# Side-chain swaps in a minibinder against a TetR-type protein

The target is an HTH tetR-type domain-containing protein from Bacteroidia.

Target sequence: MKIGDENIEKIILESAKDLLFRYGVKGWNMDNLARESGMSKRTLYKIIGNKEDLLYKCHSDGLDKNTLLIKKYFKQDKDYCILLDGLSEEILKGIDEFIVASSKTIKTEYPRIEKMIKEKLKIHTKLYIDFYEKGKSQGFLKDNINSNIINNIMITLMKYNLFESKDKSAFESTIKEELDFLFMVIRK

Starting binder: MKEISPEAAKRTFKRFWRLYSDPDISFFFMGDDDDLRDSLLQIIKLRAEDYYGADLDDVLRAVMR

Computed backbone of the complex, before any changes:
Amino acid sequence: MKIGDENIEKIILESAKDLLFRYGVKGWNMDNLARESGMSKRTLYKIIGNKEDLLYKCHSDGLDKNTLLIKKYFKQDKDYCILLDGLSEEILKGIDEFIVASSKTIKTEYPRIEKMIKEKLKIHTKLYIDFYEKGKSQGFLKDNINSNIINNIMITLMKYNLFESKDKSAFESTIKEELDFLFMVIRK
Amino acid sequence: MKEISPEAAKRTFKRFWRLYSDPDISFFFMGDDDDLRDSLLQIIKLRAEDYYGADLDDVLRAVMR
Repeated sequence: MKIGDENIEKIILESAKDLLFRYGVKGWNMDNLARESGMSKRTLYKIIGNKEDLLYKCHSDGLDKNTLLIKKYFKQDKDYCILLDGLSEEILKGIDEFIVASSKTIKTEYPRIEKMIKEKLKIHTKLYIDFYEKGKSQGFLKDNINSNIINNIMITLMKYNLFESKDKSAFESTIKEELDFLFMVIRK
Repeated sequence: MKEISPEAAKRTFKRFWRLYSDPDISFFFMGDDDDLRDSLLQIIKLRAEDYYGADLDDVLRAVMR
């Protein structure tokens, strides 16, 4: 473990996210990151590792942040239907532009990162399942639709649009309509 | 909840039907549900009933022409 490296790591990761947003996964190398972050290549490899380790960390941190955001959203002291009405916007808020720019390449070329994403999405899934079950118990959602089905469709829509979309704007406009449709259908 | 325009509803219905019909949709599937296609079809049928008060075949004929 590298002592005193937390601030340096943060700078490196923010620089990497900016390069990912601007140029995707394949449009830059560790020389570019050294220049962008103001760090030597030696420092980059010492603190983070290689480019795949960096991509892993960016996506792992992004998923952890997203999970905390949605957990906080569901814990709000608000009526269920208010939370459901705002849910599509909250989901979109949790998707950084670097994720959209990198998703196709990560899914097709980085199986270790894809496996980590699948594992973390299981935790994320439980939060959504609990939310849908709460809606059913309070009489706001249809009782005859399995919560796992609702969540599987949501995740499939998200992954499909992350794979197909060229930028965050295209992603957001399409997925918002699809999520709004899903959440309307399940409402009692 | 916000109302969806007729054009947005038509566009979204077509997209769900395309996903249902896509032989490669399993590439994006995650979870233990063995029948993603039946799940998508159930959602499509529920929308047809809610939006049009009609059978899926009638809705598909009206929307997909």

All structures and changes in binding described here are computed predictions, unconfirmed by measurement.

## R18H, M30A, L40F and I43H

Binder Arg18 grazes target Tyr160, and binder Met30 packs against target Lys118, Ile155 and Lys159. Binder Leu40 and Ile43 share target Ile153, with Ile43 also reaching Leu182 and Val185.

For this binder, the swaps are predicted to hinder binding. No reliable pose emerges. Polar histidine may suit that hydrophobic patch poorly, and the starting binder remains the working design.

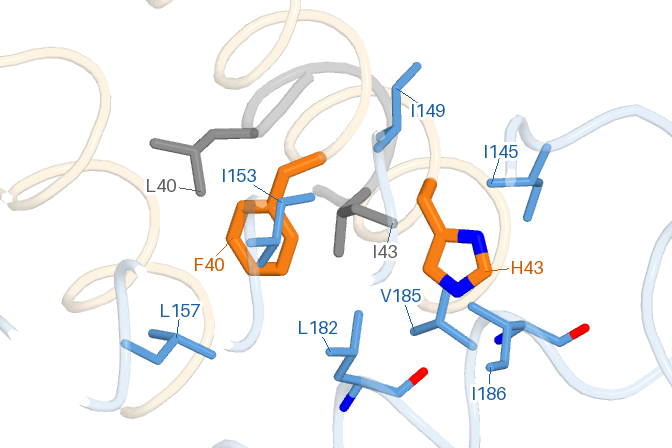
I43H and L40F overlaid on the earlier pose near target Ile153, Leu182 and Val185, with old side chains gray, new ones orange and target residues blue. The close-ups each come from a single predicted structure, whose polar contacts are dashed; a bond that most other predictions lack is treated as absent in the text.

## I4V and R47F

Binder Ile4, in the opening loop, touches target Met184. Binder Arg47, in helix 3, lies against target Phe181 and Val185.

With both swaps in place, the candidate is predicted to far outperform the working design, and replaces it. Val4 and Phe47 both meet target Phe181. An aromatic ring plausibly suits this nonpolar surface better than a charged group, though neither swap is tested alone.

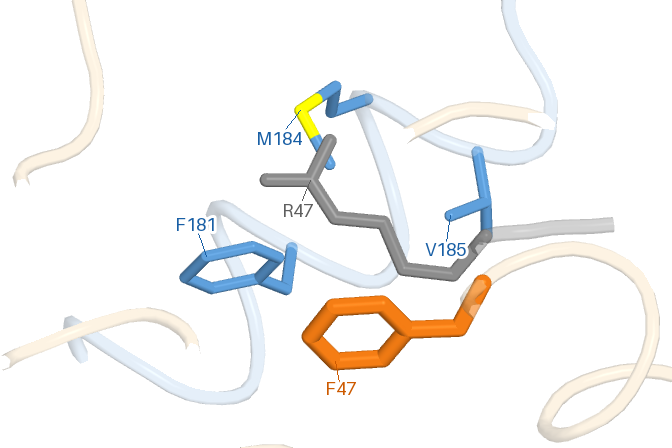
R47F beside target Phe181, Met184 and Val185.

## L36F, L40N, I43F and F47D

These helix 3 positions contact target Asn152, Ile153, Leu182 and Phe181, respectively.

Due to the swaps, the modelled interaction is severely undermined. The candidate has no dependable pose. Asparagine and aspartate probably fit the hydrophobic face badly, and the added rings may crowd it.

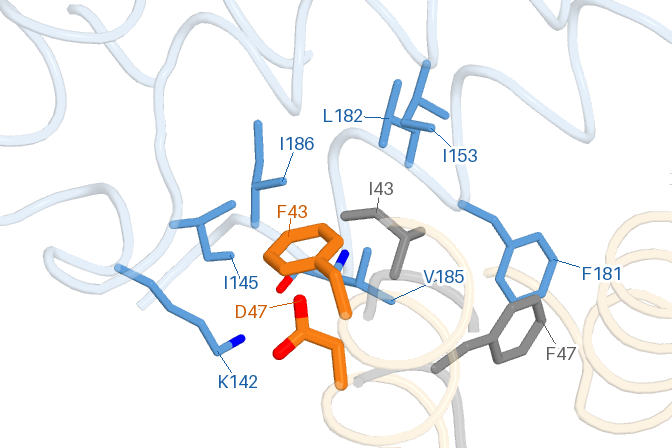
I43F and F47D overlaid on the earlier pose near target Phe181, Leu182 and Val185.

## R11T, R15Q, L36V and F47W

In helix 1, binder Arg11 and Arg15 form salt bridges with target Glu177 and Glu178, respectively. Binder Leu36 touches target Asn152, and binder Phe47 meets target Phe181.

Relative to the working design, the candidate is a poorer predicted binder. Both bridges disappear and Val36 makes only marginal contact, which may outweigh Trp47 packing against target Phe181 and Val185.

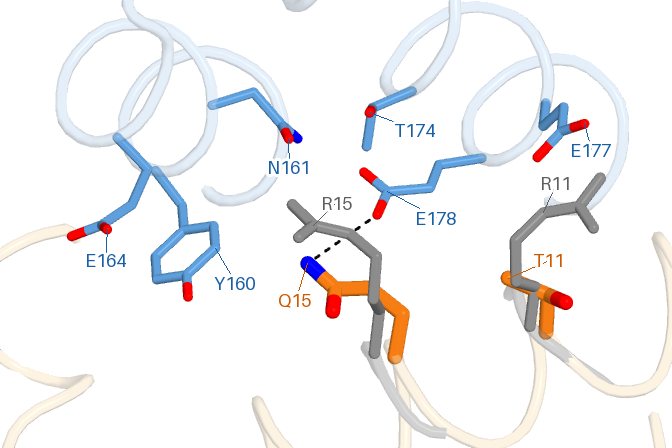
R15Q and R11T near target Glu177 and Glu178.

## R15Y

Besides pairing with target Glu178, binder Arg15 hydrogen-bonds to target Asn161 and packs against Tyr160 and Thr174.

For this binder, R15Y is expected to hinder binding. Tyrosine keeps the packing and hydrogen bond but cannot form the salt bridge, and binder Arg18 loses its own bridge to target Glu164. Weaker charge pairing may contribute.

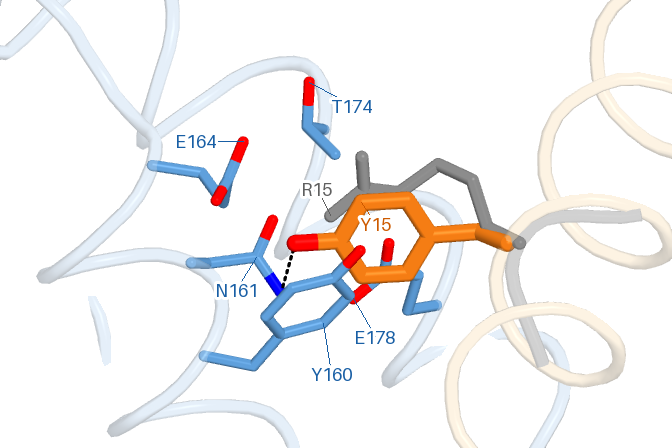
R15Y among target Tyr160, Asn161, Thr174 and Glu178.

## V4E, R11K, R15A and F29L

Binder Val4 touches target Phe181, and the two arginines pair with target glutamates. Binder Phe29, in helix 2, rests against target Lys107, Lys159, Tyr160 and Phe163.

With these swaps, the candidate is predicted to underperform the working design badly. Its pose is unresolved. Stripping back Arg15, removing a ring and charging a nonpolar contact could each contribute.

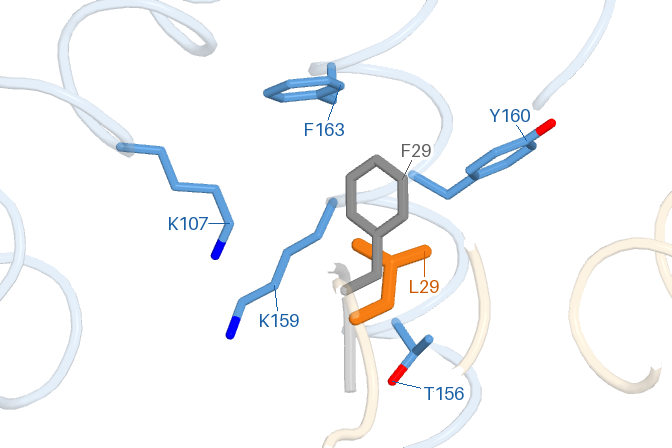
F29L near target Lys159, Tyr160 and Phe163.

## M1H, T12S, F28E and D50E

Binder Met1 brushes target Asp85 and Arg187, while binder Thr12 packs against target Glu178 and Phe181. Binder Phe28 touches target Lys107 and Phe163, and binder Asp50 pairs with target Lys142.

Due to the swaps, the predicted interaction is reinforced, and this becomes the working design. His1 hydrogen-bonds to target Arg187 and, through a backbone contact, Asp85. Ser12 hydrogen-bonds to the backbone of target Glu177. Glu28 gains a salt bridge to target Lys107, and Glu50 keeps the one to Lys142. The added polar contacts may jointly explain the gain.

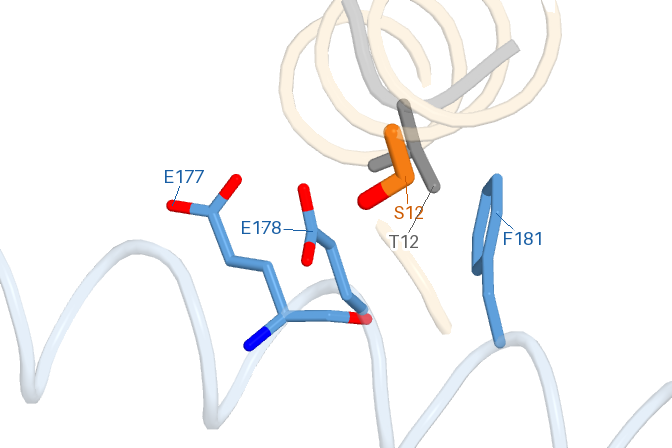
T12S beside target Glu177, Glu178 and Phe181.

## A8S, S12D, R15Y and F16Y

Along helix 1, binder Ala8 and Ser12 contact target Glu177, while binder Arg15 and Phe16 contact target Glu178. Phe16 also touches target Leu157.

Relative to the working design, the candidate is predicted to bind far more poorly. Ser8 makes no lasting contact, Tyr15 and Tyr16 hydrogen-bond to target Glu178, and Asp12 sits close to target Glu177. Repulsion there, together with the lost Arg15 bridge, is a plausible cause.

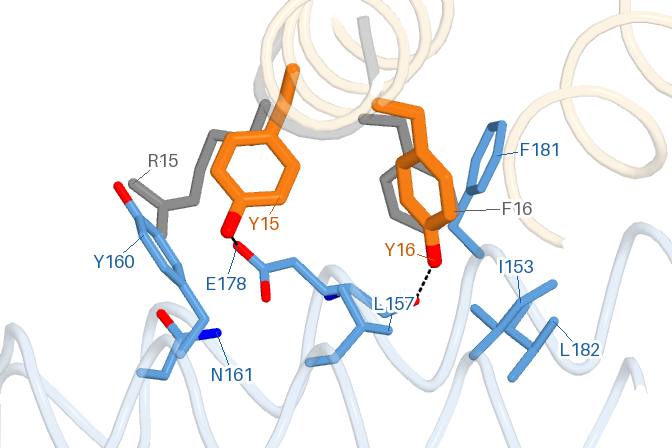
R15Y and F16Y near target Leu157, Glu178 and Phe181.

## R15P, F29Y, L36R and L40Q

Binder Arg15 and Phe29 both contact target Tyr160. Binder Leu36 packs against target Asn152 and Ile153, the latter also grazed by binder Leu40.

For this binder, the swaps are predicted to hinder binding greatly. No credible pose is found. Proline may disrupt helix 1, while arginine and glutamine make a hydrophobic face polar.

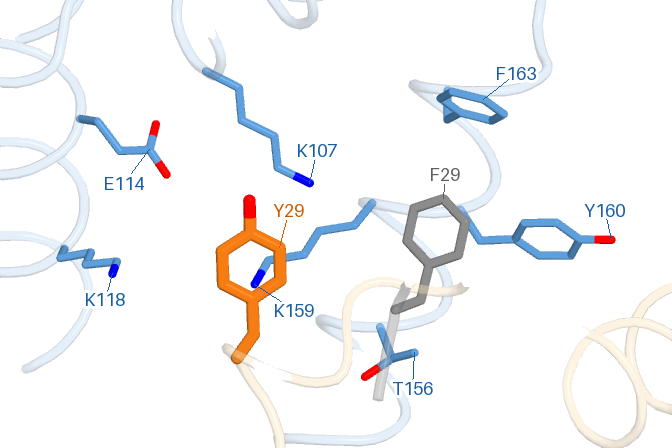
F29Y overlaid on the earlier pose near target Lys159, Tyr160 and Phe163.

## R15E and F16Y

Binder Arg15 pairs with target Glu178, and binder Phe16 packs against target Leu157 and Glu178.

With both swaps in place, the candidate roughly matches the working design in predicted binding and is not adopted. Glu15 faces the like charge of target Glu178. Tyr16 hydrogen-bonds to that residue's backbone and packs against target Ile153, Leu157 and Phe181, perhaps compensating. The Arg15 bridge thus appears dispensable in some settings.

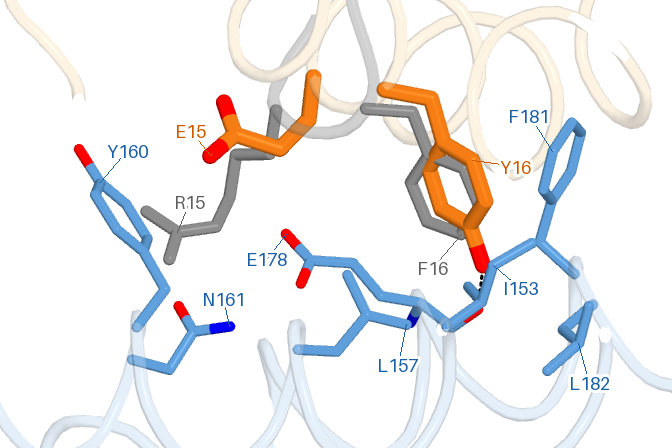
F16Y and R15E near target Ile153, Leu157, Glu178 and Phe181.

## I25V, D35E, L40E and E50D

Binder Ile25 touches target Tyr160, and binder Glu50 pairs with target Lys142. Binder Asp35 and Leu40 skim target Ile149 and Ile153, respectively.

Due to the swaps, the computed interaction is strongly undermined. Val25, Glu40 and Asp50 keep their partners, and Glu35 has no stable contact. These small changes hardly explain the drop, although a charge beside target Ile153 may be costly.

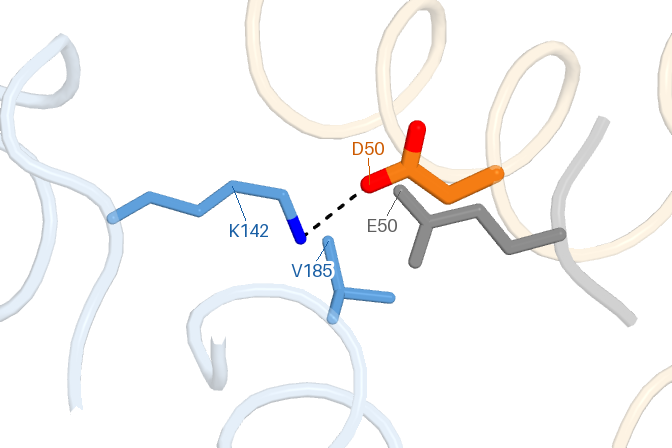
E50D beside target Lys142 and Val185.

## A9S

Binder Ala9, in helix 1, packs against target Phe181.

Relative to the working design, A9S makes a poorer predicted binder. Serine retains the contact, but its hydroxyl may suit the aromatic surface less well. Binder Leu19 also loses touch with target Thr156.

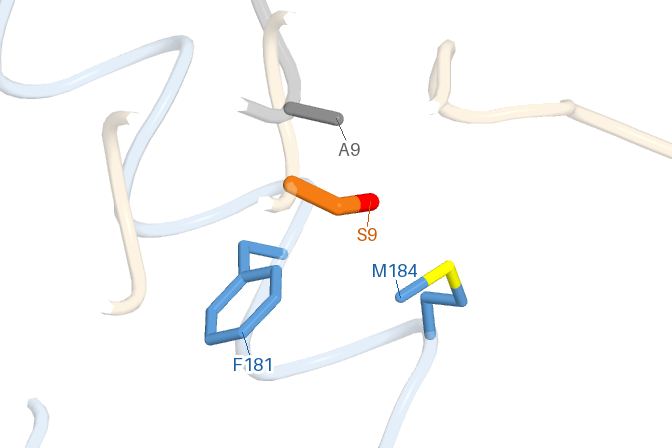
A9S beside target Phe181 and Met184.

## S39G

Binder Ser39, in helix 3, rests against target Ile149.

For this binder, S39G is predicted to help binding, and it is carried forward. Glycine only brushes target Ile149 and Ile153, so new contacts do not explain the gain. Removing a hydroxyl from a nonpolar surface might.

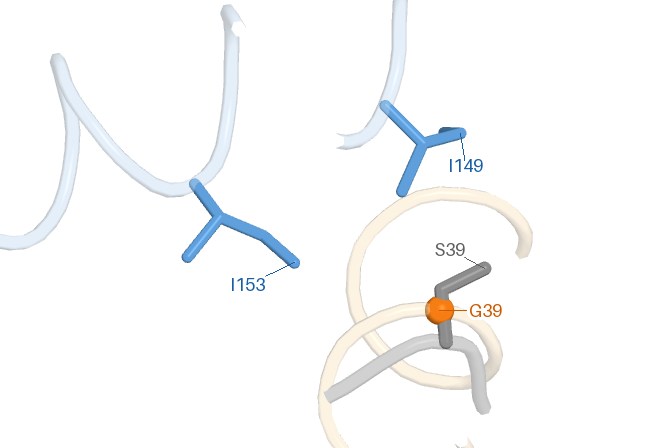
S39G beside target Ile149 and Ile153.

## H1Y, K2Y, F47K and Y51I

Binder His1 hydrogen-bonds to target Arg187, and binder Lys2 pairs with target Asp180. Binder Phe47 covers target Phe181, Met184 and Val185, while binder Tyr51 grazes target Met184.

With these swaps, the candidate is expected to fall far short of the working design. Its placement is uncertain. Losing a charge pair and putting lysine on the hydrophobic patch are possible causes.

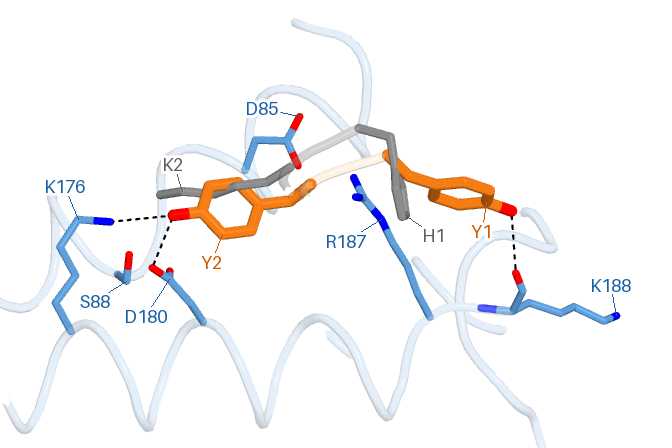
K2Y and H1Y near target Asp85, Asp180 and Arg187.

## V4I and F47R

These swaps restore the starting residues. Binder Val4 touches target Met184, and binder Phe47 covers target Phe181, Met184 and Val185.

Due to the pair, the predicted interaction is undermined. Arg47 keeps all three partners, and Ile4 adds target Asp180. The chemistry of the contacts probably matters more than their extent, though the two positions remain confounded.

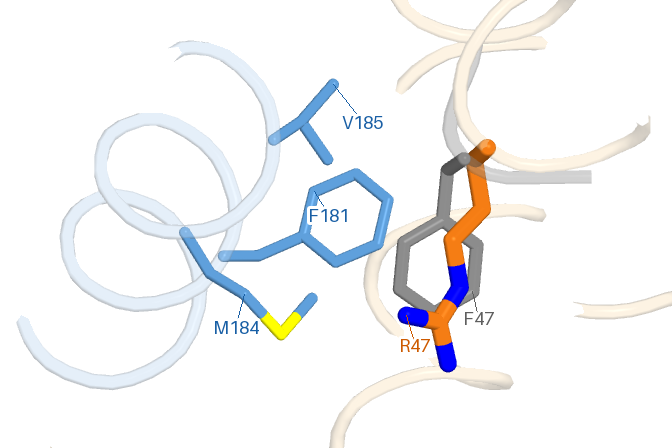
F47R beside target Phe181, Met184 and Val185.

## A9V and F29W

Binder Ala9 lightly touches target Phe181, and binder Phe29 packs against target Lys159, Tyr160 and Phe163.

Relative to the working design, the candidate is a much poorer predicted binder. Val9 packs against target Phe181, while Trp29 leaves the aromatic pair for target Lys118, Leu121 and Ile155, keeping Lys159. Added bulk at either position may displace the binder.

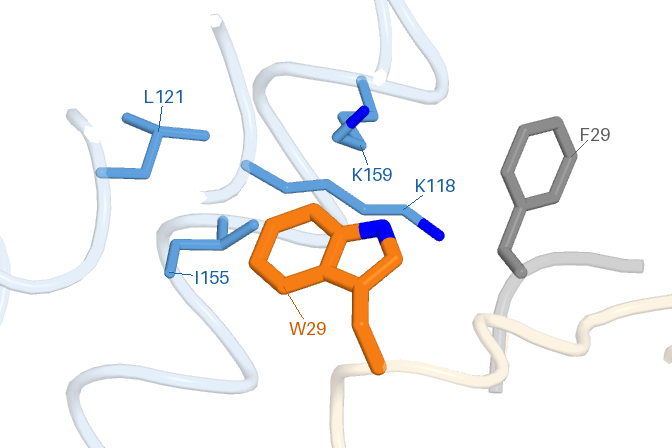
F29W near target Lys118, Leu121, Ile155 and Lys159, with the old binder overlaid on the new pose.

## The resulting design and the target's preferences

The best design carries M1H, I4V, T12S, F28E, S39G, R47F and D50E. It has a confidently modelled interface and is predicted to bind far better than the starting binder.

Final binder: HKEVSPEAAKRSFKRFWRLYSDPDISFEFMGDDDDLRDGLLQIIKLFAEEYYGADLDDVLRAVMR

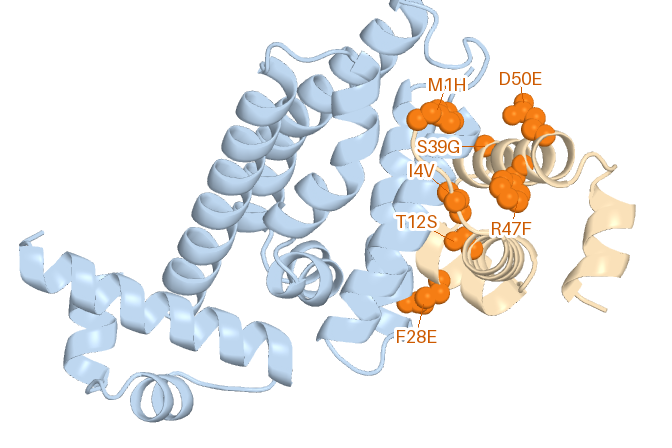
The final complex, with the target pale blue, the binder pale orange and changed side chains as orange spheres.

The predictions favor nonpolar cover for the target's hydrophobic face. Binder Val4, Phe13, Phe16, Ile43, Leu46 and Phe47 pack around target Phe181, Leu182, Met184 and Val185, while binder Leu19, Ile25 and Phe29 meet target Tyr160. Single swaps favor small side chains without hydroxyls at binder positions 9 and 39.

Around this core, the favored design pairs binder Lys2, Arg11, Arg15, Arg18 and Glu50 with target Asp180, Glu177, Glu178, Glu164 and Lys142, respectively. Binder His1 and Ser12 offer small or compact polar side chains near target Arg187 and Glu177.

The predictions disfavor tyrosine alone at binder position 15. On weaker evidence from combined swaps, they also disfavor charged or polar residues at binder positions 40, 43 and 47, an acid at 12, and replacing Phe29.